Q: The target is 7,8-dihydroneopterin aldolase from Microbacteriaceae: MSGDPGAAPAHARPADAPLDSIRVTGLRAFAHHGVFEHERVDGQEFVIDVEVRLPLGPAAGGDDLERTVHYGELSEAVVEAVRRDPVDLIETVAERIAGVALGFPAVHETVVTVHKPSAPIPVPFDDVAVTITRRRAPAAPAAGAAAPTIPATTPGGSE

The starting binder is an antibody Fv: VH: EVQLVESGGGLVKPGGSLRLSCAASGFDFSLYAMHWVRQTPEKRLEWVATITNDGSKTYFPDSVKGRFTISRDNAKNSLYLQMNSLRAEDTAVYYCARRNFDYNYDDEKDQEVWGQGTTVTVSS VL: DIVMTQTPLSLSVTPGQPASISCKSSQRLSEYYDVIILNWYLQKPGQSPQLLIYYASVRASGVPDRFSGSGSGTDFTLKISRVEAEDVGVYYCMQFLKFPYTFGGGTKVEIK

The two are predicted to dock like this:
């Protein structure tokens, strides 16, 4: 039984009902995440895919921007979150982004992928990425993006 | 095209001072740490200074620490090396460099980039 | 500081023959994930150094596959399977595990 908040208000979705989504892919942010000193000093590009899951029917039915997620604002918030406060692990970066996405009130669930194509891996490769899925906590008491915090280990860069 | 162009080299007496400049173009200079590397007449390469992208941290080997200062002006896309109390062993070609570990060749200028160098000669 | 020792100081190679350059560090160059924090550079006559190999074994973009790097612990090797005229110059290893970054003394490669 997932997604069912019990005595939830009428705007809560039924358990197991599919969610619509808004997805932004290929967001690029230059940042200094990583365990190696050269990563903290020199930096690298990270690539972010973020998907937010919410019912879109209400927004579409009334042509109502307040019932959806402004994907421009989401994109800017995600890029800014990646740029600040270097950490060791891209898992930690992914958690931070999930927190940003769940900070949009309409979002029920988010899927975040953090790509580190220039990760310090001593074999040829195209990309390395971490994908997490986080859901909004039930509506009581301090509801919100209660994703676990995971310390970072090593990010790299991208293109 | 990413370019780094050094200037300010010349002849100076021991104990003197010299300021090197590096003009950067073709990339967002403010995003990258910058480095100075020198090559002695014997062709040895020595890393002599690093500054973080925002200028908040600097790094030097013991051979130049206390005598050299690295700075940057991100508004002017410029990197500087102030060299004081110069010695004969500071004679070298000085390169500025931007490091990047992205191996994507379609952006060939996103790799490690070195300037052409500027020559510093310290002699009486 | 981490000391980098390169041998030989010079090589004279018949075109098409292999070449091998050794680089030894005064301490291990891997701390995390067995990633070796070492680069190889070539400085051709009249040019600035250019990156050939990073992380000991990964060729930089545009570097021919006749160049290969290997090593573990404190011992690293650059190999050129068939030396060509354009490979002439001075080869350097460099560690960037810890500041200050340090270079090997260089190996001059010439065609005889």
């Amino acid at each position: 039984m997932s997604g069912d908040p019990g005595a939830a208000p009428a705007h809560a979705r039924p358990a197991d009902a599919p969610l619509d989504s808004i997805r932004v892919t290929g967001l690029r942010a230059f940042a200094h995440h990583g365990v190696f000193e050269h990563e903290r000093v020199d930096g690298q590009e990270f690539v972010i895919d973020v998907e937010v899951r919410l019912p879109l029917g209400p927004a579409a039915g009334g042509d109502d921007l307040e019932r959806t997620v402004h994907y421009g604002e989401l994109s800017e918030a995600v890029v800014e979150a990646v740029r600040r406060d270097p950490v060791d692990l891209i898992e930690t970066v992914a958690e931070r982004i999930a927190g940003v996405a769940l900070g949009f009130p309409a979002v029920h669930e988010t899927v975040v992928t953090v790509h580190k194509p220039s990760a310090p891996i001593p074999v040829p490769f195209d990309d390395v990425a971490v994908t997490i899925t986080r859901r909004r906590a039930p509506a009581a008491p301090a509801a919100g993006a209660a994703a676990p915090t995971i310390p970072a280990t090593t990010p790299g860069g991208s293109e | 095209e990413v370019q780094l162009v050094e200037s300010g080299g010349g002849l100076v007496k021991p104990g003197g001072s010299l300021r090197l400049s590096c003009a950067a173009s073709g990339f967002d200079f403010s995003l990258y740490a910058m480095h100075w590397v020198r090559q002695t007449p014997e062709k040895r390469l020595e890393w002599v200074a690093t500054i973080t992208n925002d200028g908040s941290k600097t790094y030097f080997p013991d051979s130049v620490k206390g005598r050299f200062t690295i700075s940057r002006d991100n508004a002017k896309n410029s990197l500087y090396l102030q060299m004081n109390s110069l010695r004969a062993e500071d004679t070298a070609v000085y390169y500025c460099a931007r490091r990047n570990f992205d191996y994507n060749y379609d952006d060939e200028k996103d790799q490690e980039v070195w300037g052409q160098g500027t020559t510093v000669t310290v002699s009486s | 500081d981490i000391v980098m020792t390169q041998t030989p100081l010079s090589l004279s190679v018949t075109p098409g023959q292999p070449a091998s350059i050794s680089c030894k560090s005064s301490q291990r160059l891997s701390e995390y994930y067995d990633v070796i924090i070492l680069n190889w550079y070539l400085q051709k006559p009249g040019q600035s150094p250019q990156l050939l190999i990073y992380y000991a074994s990964v060729r930089a973009s545009g570097v021919p596959d006749r160049f290969s790097g290997s090593g573990s612990g404190t011992d690293f090797t650059l190999k050129i399977s068939r030396v060509e005229a354009e490979d002439v110059g001075v080869y350097y290893c460099m560690q960037f595990l810890k500041f200050p970054y340090t270079f090997g003394g260089g190996t001059k490669v010439e065609i005889k």

A: All structures and binding effects here are computed estimates, and none has been tested by experiment.

Q: Take H:R99K, numbering each chain sequentially, with H: for heavy, L: for light and no prefix for the target. True or false: this change is predicted to favor binding.

A: False; predicted binding is about the same, and the starting design remains the incumbent. In CDR-H3, the arginine only grazes target D42, while lysine rests against it. L:Y101 gains a hydrogen bond to D42 as L:Y55 loses one to target H38, so the effects may cancel.

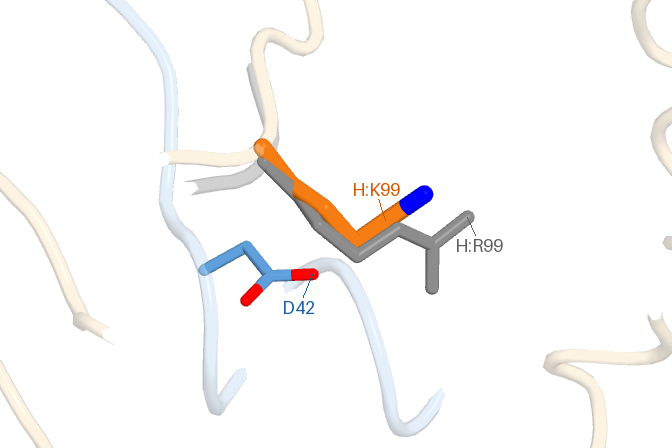
H:R99K beside target D42, with the old side chain gray, the new one orange and the target blue. Only one of the repeated predictions is pictured each time, with dashes for its possible hydrogen bonds; only those that persist from model to model count as bonds in the text.

Q: What is your verdict on L:F99M: a help, a hindrance, or neither?

A: A predicted help, and it becomes the incumbent. In CDR-L3, phenylalanine lies against target E37 and V41. Methionine keeps the V41 contact and makes a backbone hydrogen bond to E37. A flexible chain may settle against this helical stretch more easily than a rigid ring.

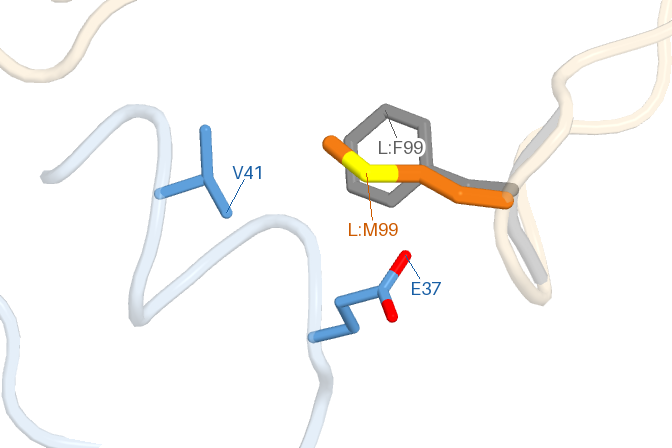
L:F99M with target E37 and V41.

Q: Is binding impaired by H:R99H?

A: Yes, it is predicted to suffer, so arginine stays. In the current incumbent, H:R99 forms a salt bridge with target D42, which histidine hardly reaches. H:N104 gains contact with target F125, and L:Y55 loses its hydrogen bond to H38. Being shorter and mostly uncharged, histidine is probably a poor partner for the carboxylate.

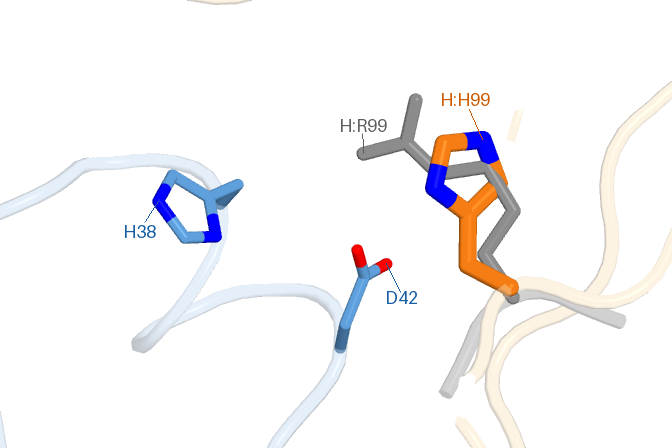
H:R99H with target H38 and D42.

Q: Following H:F101H, how does the binder compare with the incumbent?

A: It is predicted to bind better, and the change is kept. This CDR-H3 phenylalanine contacts target H38 and D42 and makes a backbone hydrogen bond to S118. Histidine lies against target F30 instead.

Elsewhere, H:N104 meets target F125 and L:I37 meets H38. The hydrogen bonds from H:H35 to D42 and from L:Y55 to H38 disappear, as does the contact of L:V35 with P120. The smaller, more polar ring may let the loop sit more comfortably, but too much shifts to credit any one contact.

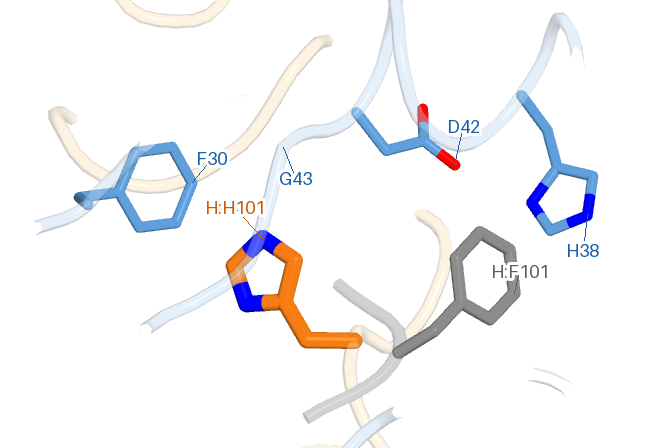
H:F101H with target F30, H38, D42 and G43.

Q: True or false: relative to the incumbent, H:N53S would favor binding.

A: False; it is expected to weaken binding and is dropped. The CDR-H2 asparagine rests on target F30 and hydrogen-bonds to H32, whereas serine merely brushes F30. Serine can form hydrogen bonds too, but it is probably too short to make this one.

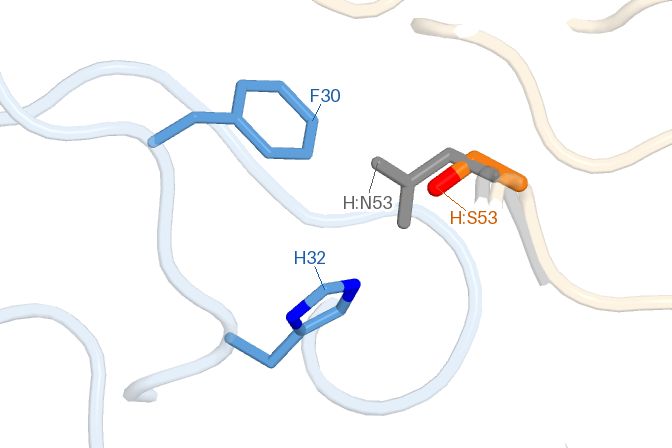
H:N53S with target F30 and H32.

Q: Is L:Y32F a help, a hindrance, or neither?

A: Neither, really, by the prediction, so tyrosine stays. Both rings at this CDR-L1 position sit against target V35 and F36. That suggests the ring supplies the hydrophobic contact and the hydroxyl adds little.

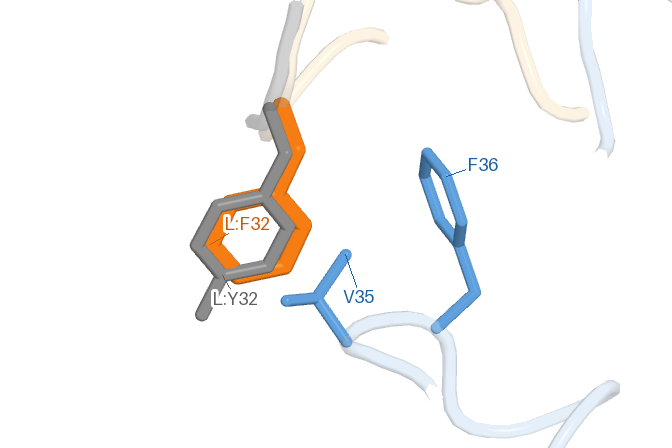
L:Y32F with target V35 and F36.

Q: Does H:A33D impair binding?

A: Yes, predicted binding is far worse, and alanine is retained. In CDR-H1, its methyl group nestles against target V41. The aspartate variant cannot be placed reliably on the target, so its contacts are unknown. A larger, charged group plausibly fits badly against valine and may also repel neighboring target D42.

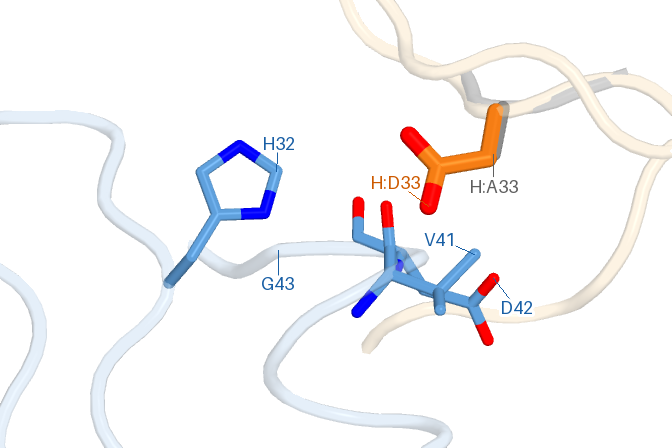
H:A33D laid onto the incumbent's pose, with target H32, V41, D42 and G43.

Q: How does the binder compare with the incumbent after H:Y105K?

A: Its predicted binding is better, and it takes over as the incumbent. Neither tyrosine nor lysine holds a steady target contact from this CDR-H3 position, so contacts do not explain the gain. Longer-range attraction to acidic target residues such as D126 is one possibility.

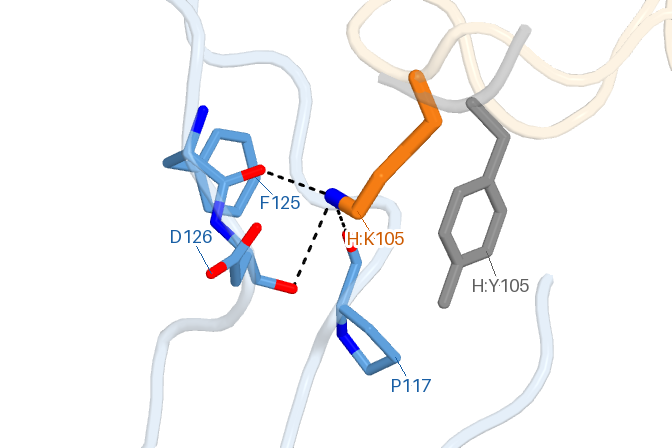
H:Y105K with target P117, F125 and D126.

Q: True or false: H:N100P would favor binding.

A: True, according to the prediction, and it is carried forward. Asparagine only skims target D42, and proline has no lasting target contact. L:Y55 gains contact with target I121, while H:N104 loses contact with F125. Proline restricts the backbone, so it may help by holding CDR-H3 in a suitable shape.

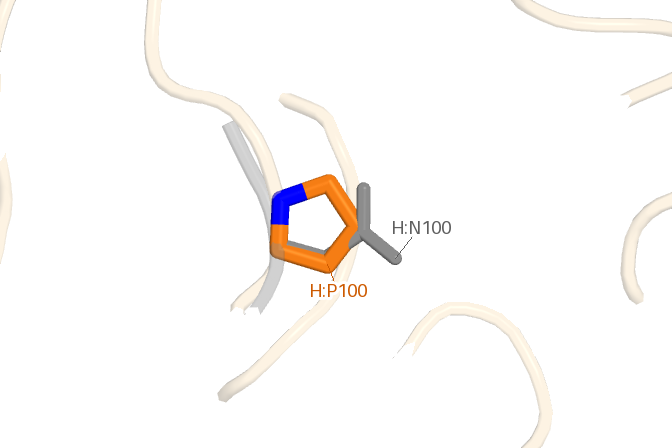
H:N100P, with no target residue close enough to be drawn.

Q: What is your verdict on L:V58Q?

A: Neither a help nor a hindrance to modelled binding, so the incumbent stands. In CDR-L2, valine leans on target P122. Glutamine does too and adds a hydrogen bond to its backbone, but L:Y55 loses contact with that proline. The new bond may only repay that loss and the cost of taking a polar group out of water.

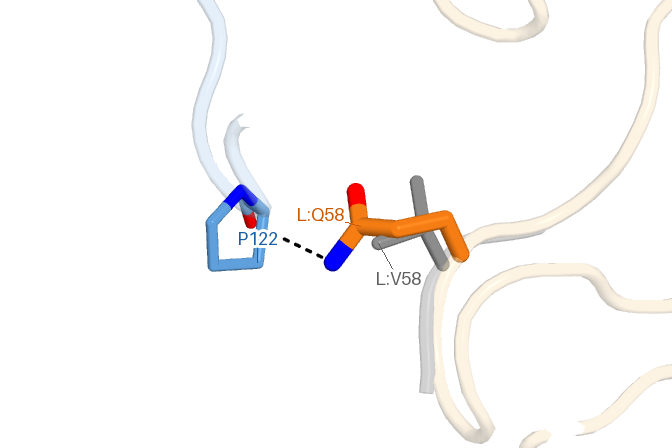
L:V58Q with target P122.

Q: Is binding impaired by the reversion L:M99F?

A: Yes, predicted binding falls, and methionine stays. Here methionine lies against target E37 and makes a backbone hydrogen bond to it. Phenylalanine keeps that bond but rests on V41, while L:L97 picks up target F36. Since both residues can form the bond, it cannot alone explain why methionine is preferred in both comparisons. Side-chain fit seems more likely.

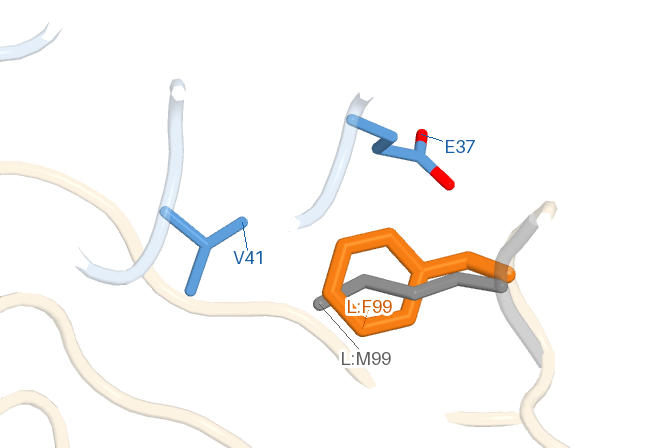
L:M99F with target E37 and V41.

Q: Following H:R99S, how does the binder fare against the incumbent?

A: It is expected to bind worse and is set aside. The salt bridge to target D42 gives way to a glancing contact, presumably because serine has neither the reach nor the charge of arginine.

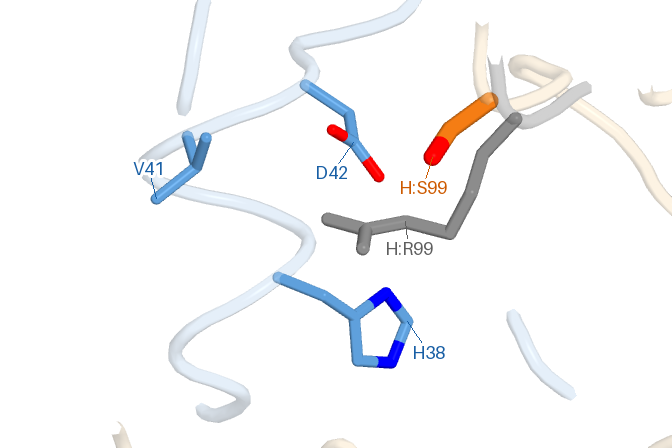
H:R99S with target H38, V41 and D42.

Q: True or false: L:Y33N would favor binding.

A: False; computed binding is essentially unaffected, and the change is not kept. This CDR-L1 tyrosine only brushes target V35, F36 and L89, and asparagine is similarly loose against F36 and P120. Such marginal contacts probably leave little to lose.

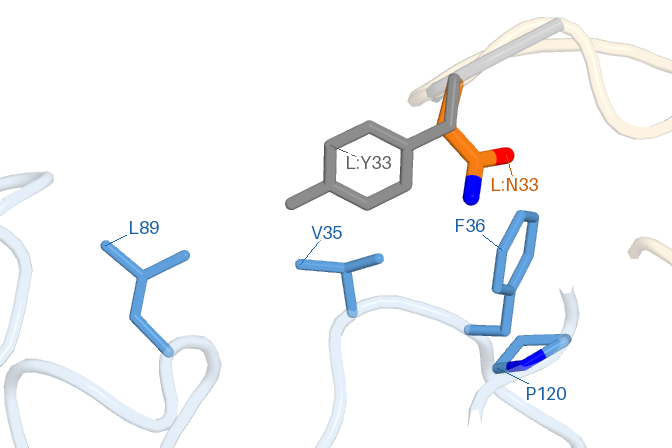
L:Y33N with target V35, F36, L89 and P120.

Q: Would you call L:V58L a help, a hindrance, or neither?

A: Neither, in the prediction, so valine remains. Leucine contacts target P122 as valine does, while L:Y55 loses its contacts with I121 and P122. Extra hydrophobic bulk appears to bring no net benefit here.

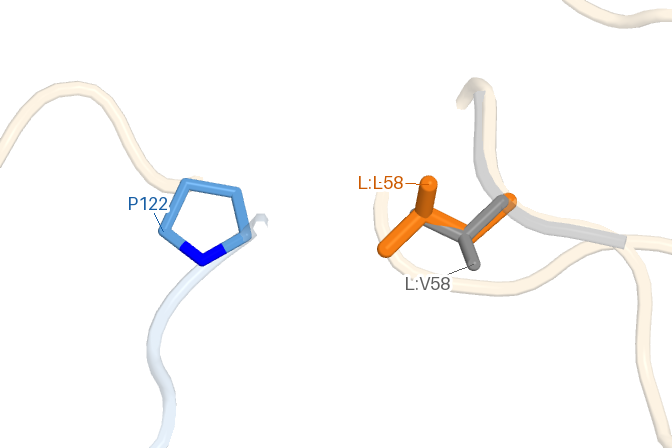
L:V58L with target P122.

Q: Is binding impaired by H:R99M?

A: Yes, modelled binding is weaker, and arginine is kept. Methionine scarcely meets target D42, and the salt bridge is gone. L:L97 gains contact with target F36, while L:I37 loses H38. Methionine is long but neutral, which suggests that length cannot replace positive charge here.

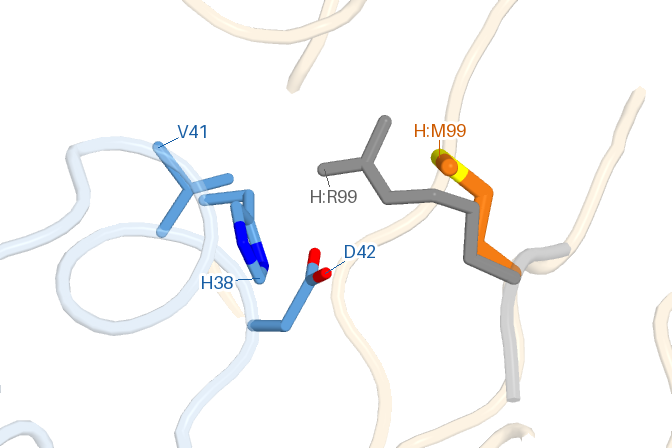
H:R99M with target H38, V41 and D42.

Q: Which design ranks best overall?

A: The one carrying L:F99M + H:F101H + H:Y105K + H:N100P. It is predicted to bind far better than the start, and its interface is modelled with confidence.

Its sequence is: VH: EVQLVESGGGLVKPGGSLRLSCAASGFDFSLYAMHWVRQTPEKRLEWVATITNDGSKTYFPDSVKGRFTISRDNAKNSLYLQMNSLRAEDTAVYYCARRPHDYNKDDEKDQEVWGQGTTVTVSS VL: DIVMTQTPLSLSVTPGQPASISCKSSQRLSEYYDVIILNWYLQKPGQSPQLLIYYASVRASGVPDRFSGSGSGTDFTLKISRVEAEDVGVYYCMQFLKMPYTFGGGTKVEIK

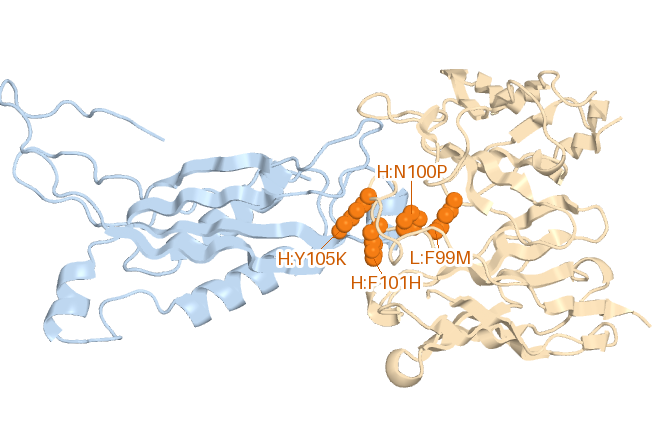
The whole final complex, with the target pale blue, the binder pale orange and side chains that differ from the start as orange spheres.

Q: What does this target want from a binder?

A: Around target V41 and D42, the predictions favor a small, nonpolar residue at H:33 and a long, positive one at H:99. Arginine supplies the salt bridge, and lysine is comparable in the starting design, the only setting where it is tried. They also favor asparagine at H:53 to reach target H32, histidine at H:101 against F30, and flexible methionine at L:99 beside E37. Proline at H:100 and lysine at H:105 are preferred despite making no steady contact.

Aromatic and aliphatic side chains carry much of the remaining modelled interface. L:Y32, L:V35 and L:I37 gather around target F36, L:F96 meets H38, and L:Y55 and L:V58 cover the stretch from P120 to P122. The changes tried at L:32, L:33 and L:58 are tolerated without gain.

The predictions argue most strongly against aspartate at H:33. They also disfavor histidine, serine or methionine at H:99, serine at H:53, and phenylalanine at L:99 or H:101.